The target is a DUF1934 domain-containing protein from Eubacteriales, possibly a single domain of it: MTKDVIISLTGFQFMQEDGEPEPVAVVTGGQYYFKNGTHYLIYDELVEGFSGSTHNIIKFRPDRLQVHKKGLINVEMIFEEGKKTSASYMTPLGVIDMGLAATGFSLEEEENRIQFHVEYSLSVDQAYSADCRIDLEIRSKEEGNFRLDEGIEKKTEE

The starting design is an 84-residue minibinder: GLEELVNLILEKKSKFKKVRKFLLKSPDEAKEVVSYFHRVFIAGPPPDPEVEGEEAVAEAHARELVKIAEKYGRMDEVKKILNQ

The site is a largely hydrophobic stretch of target strands, including V24, V75, M77, Y89, I96, M98, L122 and I134, bordered by loops that carry F50, L93 and D125. The binder lays its third helix along the strands, while its other helices and a long loop meet the edges. Every structure and outcome here is computed, and no affinity has been measured. Each mutant is built on the baseline, the best design so far, and compared with it.

We begin with A58L in the binder's fourth helix, where alanine rests against target P92 and L93. The mutant comes out behind in the prediction. Leucine reaches only the same two residues, so its extra bulk finds no new partner and may crowd a close approach to this loop.

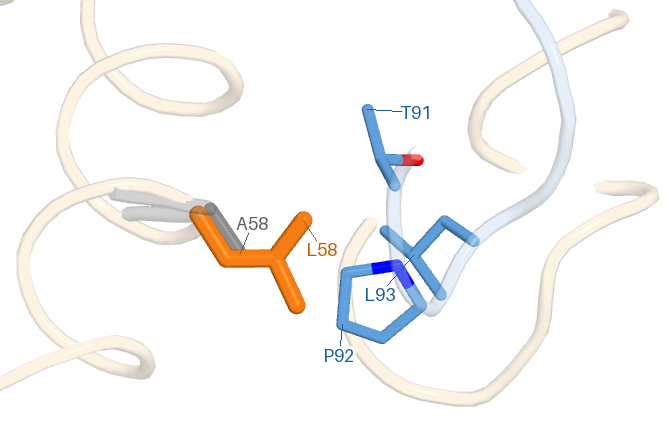
A58L beside target T91, P92 and L93, with the old side chain in gray, the new one in orange and target residues in blue. In every panel, a dashed line is a polar contact in that particular model; some don't hold up in repeat predictions, and the text doesn't count them.

H38F changes a third-helix histidine that lies against target G11, F12, Y120, L122 and C132 and hydrogen-bonds to Y120. This one comes out ahead in the prediction and becomes the baseline. Phenylalanine gives up the hydrogen bond, keeps the same neighbours and adds target Q13. A nonpolar side chain probably suits this mostly greasy patch better than a polar ring does.

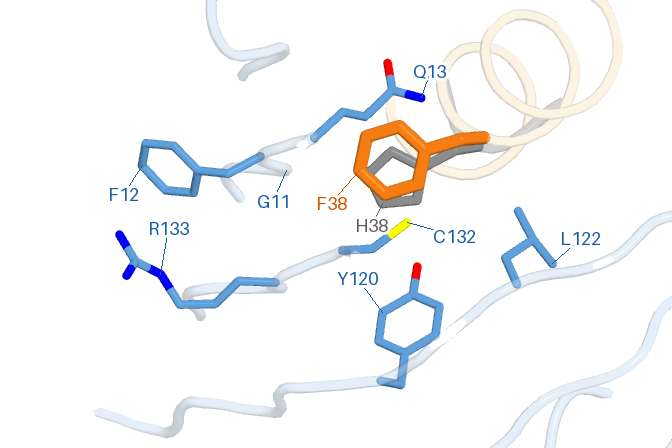
H38F among target G11, F12, Q13, Y120, L122 and C132.

In the second helix, F16I replaces a ring that touches target L93 and I96. The prediction puts the mutant far behind. Isoleucine keeps L93 but loses I96, and several contacts elsewhere rearrange. The shorter, branched side chain seems unable to span the two residues.

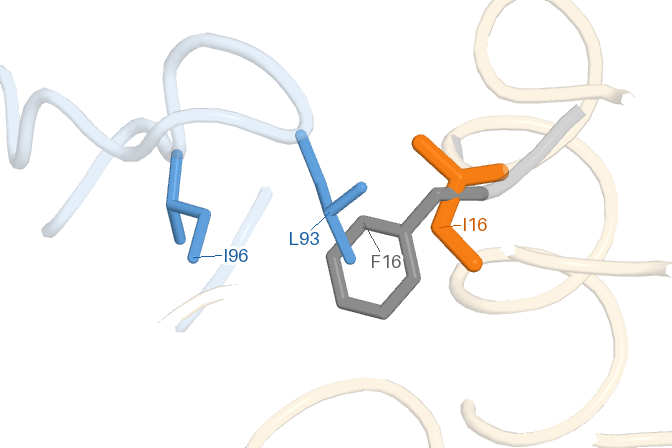
F16I next to target L93 and I96.

P45W alters the binder's long loop, where proline sits against target F50 and I73. It comes out far behind in the prediction. Tryptophan only grazes I73 and loses F50, as does binder V57. The large ring probably cannot settle into the space proline occupied.

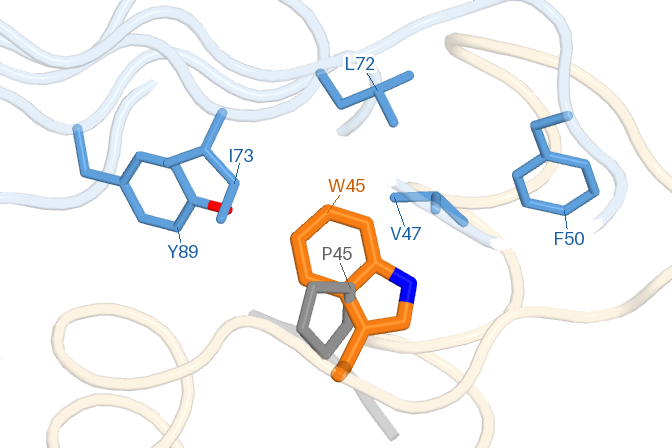
P45W with target V47, F50, L72, I73 and Y89.

K31F and I42F arrive together in the third helix, where the lysine touches target Y128 and the isoleucine touches target G11, V24 and I134. The pair falls far behind in the prediction. Yet both rings add neighbours: target F14 and P21 for F31, and target L9 for F42. Meanwhile binder F37 loses target M98, hinting that added bulk disturbs the seating of the helix, though neither mutation can be blamed individually.

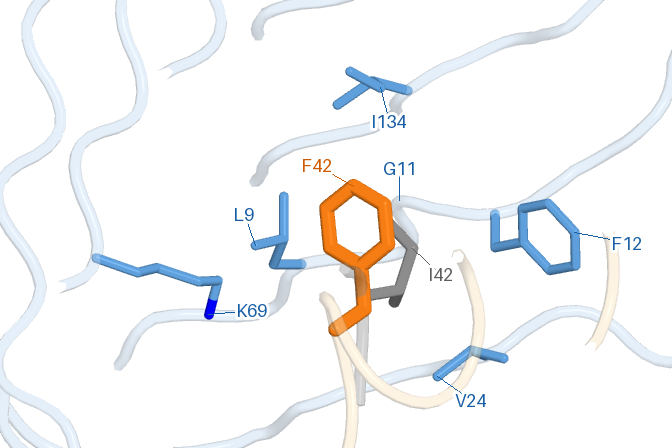
I42F among target L9, G11, F12, V24, K69 and I134.

F38M exchanges the ring that covers target G11, F12, Q13, Y120, L122 and C132 for a flexible chain. The prediction has it about level with the baseline, so F38 stays. Methionine touches target G11, V24 and L122. That it does as well with fewer neighbours suggests that nonpolar character matters more here than aromaticity.

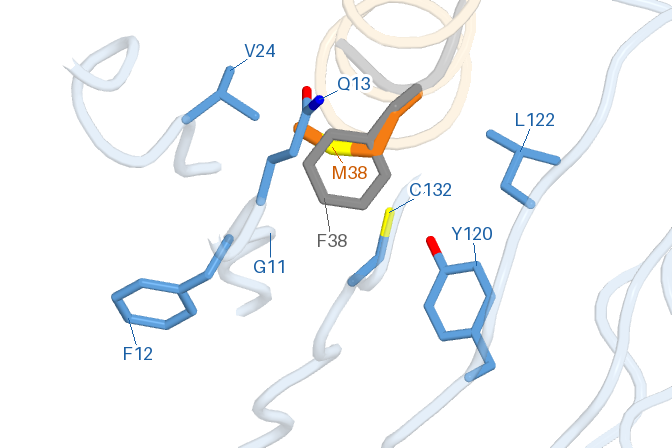
F38M with target G11, F12, Q13, V24, Y120, L122 and C132.

P45V and P47G remove two prolines from the binder's loop, the first lying against target F50 and I73, the second just brushing target E48 and F50. The mutant comes out roughly even in the prediction and is not kept. Valine lightly touches target V47 and I73, and glycine grazes V47 and F50. Neither proline appears essential, which favors size as the explanation for the earlier tryptophan result.

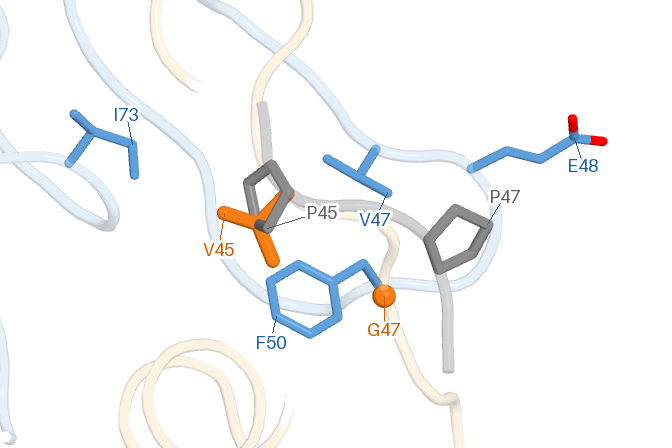
P45V and P47G near target V47, E48, F50 and I73.

Next come F37N and V57I. Binder F37 lies on target Y89, I96 and M98, and binder V57 on target F50 and L72. Together they come out far behind in the prediction. Asparagine touches only target V124, isoleucine trades F50 for target P92, and binder F41 loses Y89 and M98. Taking a large ring out of a hydrophobic cluster is the likelier cause, but the pairing leaves that unproven.

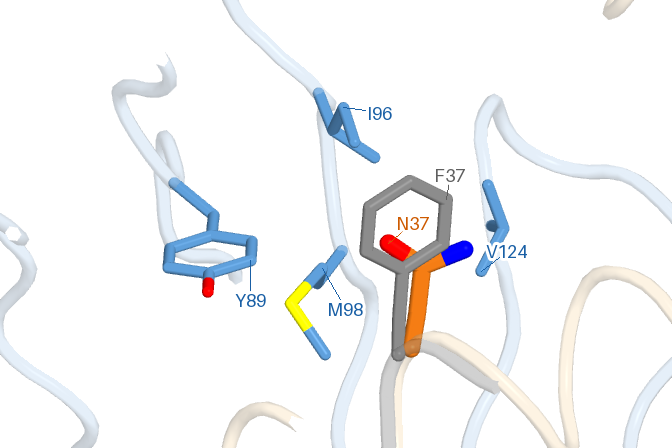
F37N with target Y89, I96, M98 and V124.

L24F enlarges a second-helix leucine that meets target V124, D125 and A127. The result is a near tie in the prediction, and leucine stays. The ring has the same three partners, so this edge seems to accept extra size without rewarding it.

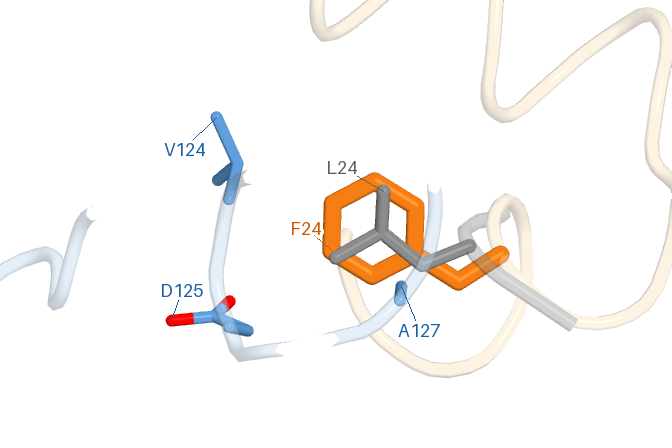
L24F beside target V124, D125 and A127.

K13L replaces a second-helix lysine that leans on target L93. This mutant lands far behind in the prediction. Leucine makes no lasting contact with the target, and the binder shifts its pose: binder F16 leaves L93, and binder R20 loses target I96 and its salt bridge to target D125. Lysine may work because its long stem can touch L93 while its charge stays in water, although the contacts do not show why the whole binder moves.

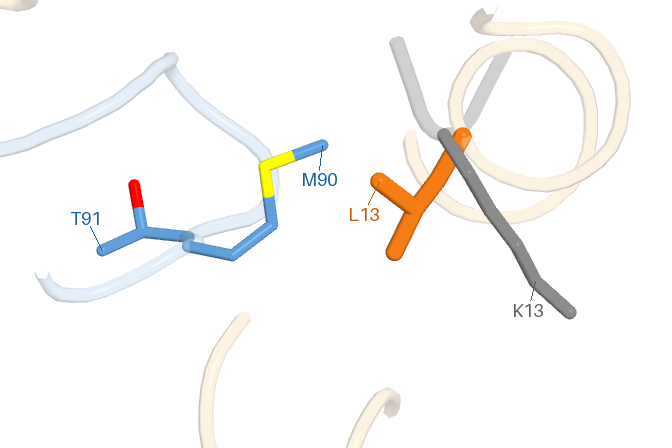
K13L, with the old binder laid onto the new pose, near target M90 and T91.

P47A changes, on its own, the loop proline that skims target E48 and F50. The prediction is essentially unchanged, as is the baseline. Alanine brushes the same pair and target G49, consistent with a position that contributes little.

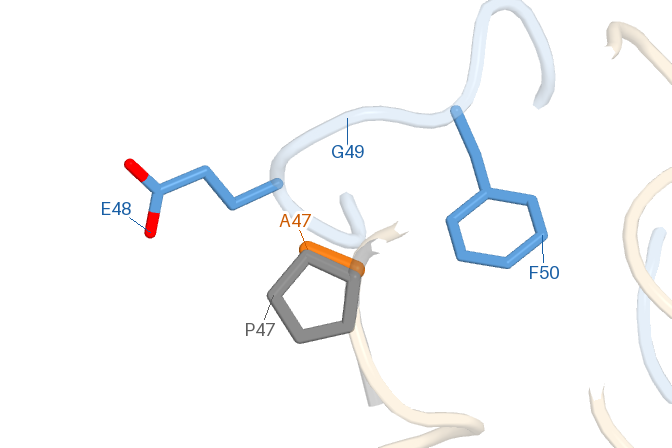
P47A near target E48, G49 and F50.

F41L is paired with P47K. Binder F41 touches target V75, M77, Y89 and M98, and its backbone hydrogen-bonds to target K69, while binder P47 grazes target E48 and F50. The double mutant comes out ahead in the prediction, and both mutations enter the baseline. Leucine keeps V75, M77 and M98 but loses the hydrogen bond and Y89, which binder V40 now touches. Lysine lies against E48. Leucine may fit the hydrophobic patch more easily, and lysine may suit its acidic neighbour, but this mutant cannot divide the credit.

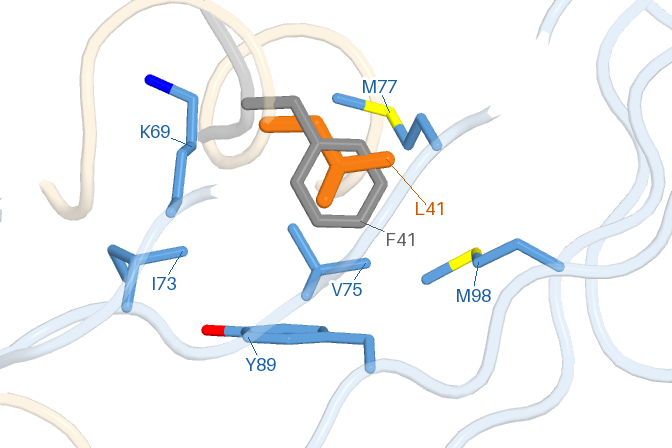
F41L among target K69, I73, V75, M77, Y89 and M98.

F16H and I42R put polar side chains at two hydrophobic positions, where F16 spans target L93 and I96 and I42 touches target V24 and I134. In the prediction, the mutant comes out far behind. Histidine loses I96, just as isoleucine did there. Arginine loses I134 and brings its positive charge close to that of target K69. Either the lost packing or the repulsion could be responsible, and both may contribute.

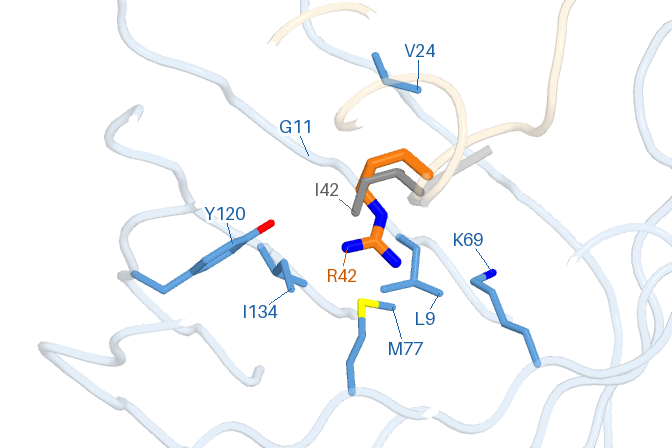
I42R with target L9, G11, V24, K69, M77, Y120 and I134.

E55M changes a binder loop glutamate that has no stable contact with the target. It comes out level in the prediction and is set aside. Methionine finds no partner either, so its hydrophobic surface presumably goes unused.

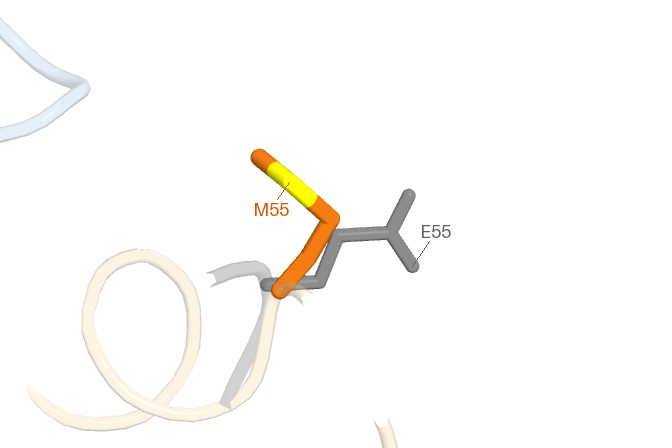
E55M, with no target residue close enough to be drawn.

K47E reverses the charge of the binder residue lying against target E48. The prediction barely moves, and lysine stays. Glutamate still touches E48 despite their like charges, perhaps because water screens this edge. Charge at position 47 therefore seems to count for little, which points toward F41L as the source of the earlier gain without proving it.

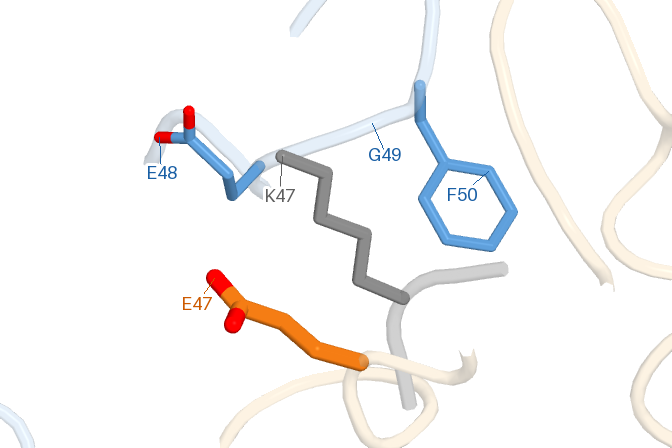
K47E beside target E48, G49 and F50.

A56T adds a small polar branch to a binder loop residue that rests on target F50. The mutant comes out ahead in the prediction and takes over as the baseline. Threonine itself only skims F50, but the loop's contacts change around it. Binder K47 gains target G49, and binder E54 gains target G49 and S51, while binder P45 loses target I73 and binder V57 loses F50. The benefit probably comes from a repositioned loop more than from threonine's own contact.

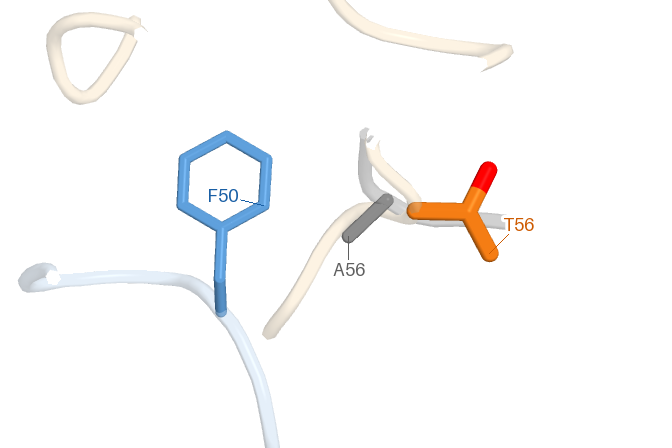
A56T next to target F50.

I42Q replaces the isoleucine that touches target V24 and I134 and whose backbone now hydrogen-bonds to target K69. The two designs come out about even in the prediction, so isoleucine stays. Glutamine touches target G11 and V24, giving up I134 and the hydrogen bond. Polarity alone is evidently tolerated here. If position 42 contributed to the earlier double mutants' losses, bulk or positive charge is the likelier reason.

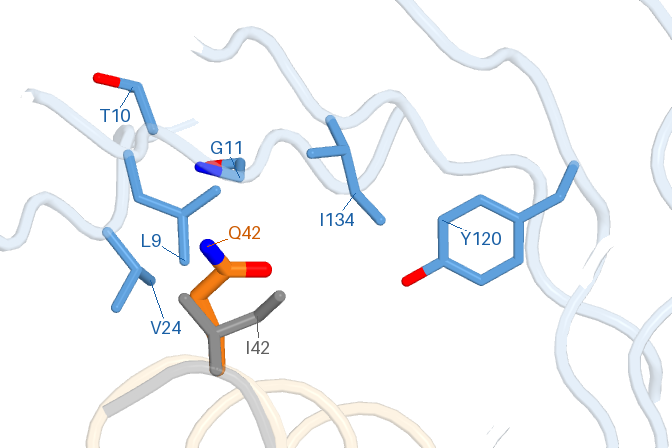
I42Q with target L9, T10, G11, V24, Y120 and I134.

E55M returns in a changed setting, since binder E55 now lies against target F50 and shares a backbone hydrogen bond with target G49. The prediction shows no real difference, and glutamate stays. Methionine keeps both interactions, as might be expected: a hydrogen bond between backbones needs no particular side chain, and either residue has a carbon stem to offer F50.

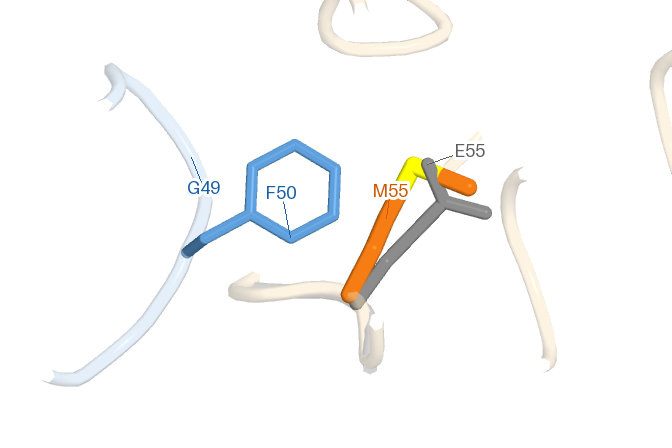
E55M beside target G49 and F50.

The best design overall carries H38F, F41L, P47K and A56T. It comes out far ahead of the starting design in the prediction, and its interface is modelled with confidence.

Its sequence is: GLEELVNLILEKKSKFKKVRKFLLKSPDEAKEVVSYFFRVLIAGPPKDPEVEGEETVAEAHARELVKIAEKYGRMDEVKKILNQ

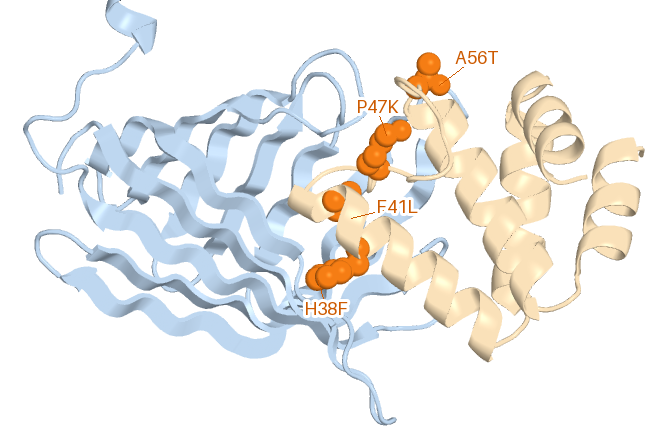
The whole final complex, with the target in pale blue, the binder in pale orange and the side chains that differ from the start as orange spheres.

Against this target, the predictions favor a helix that presents well-fitted nonpolar side chains to the strands. Binder position 38 does well with phenylalanine or methionine near target G11 and L122. Position 37 appears to need its ring on target Y89, I96 and M98, and leucine serves at 41 against target V75, M77 and M98, although both were changed only in double mutants. Position 42 accepts isoleucine or glutamine, while phenylalanine and arginine there appear only in mutants that fall far behind.

Around target L93, the predictions favor keeping binder K13, a phenylalanine at 16 that also reaches target I96, and a small residue at 58. The best design also retains salt bridges from binder R20 and K21 to target D125 and a hydrogen bond from binder H61 to target Y89, though these residues were never mutated. Near target F50, threonine is preferred to alanine at binder position 56, and tryptophan is best avoided at 45. Binder positions 24, 47 and 55 tolerate the substitutions tried. Extra bulk or hydrophobicity is no general route to better predicted binding: the side chain has to suit the space the target offers.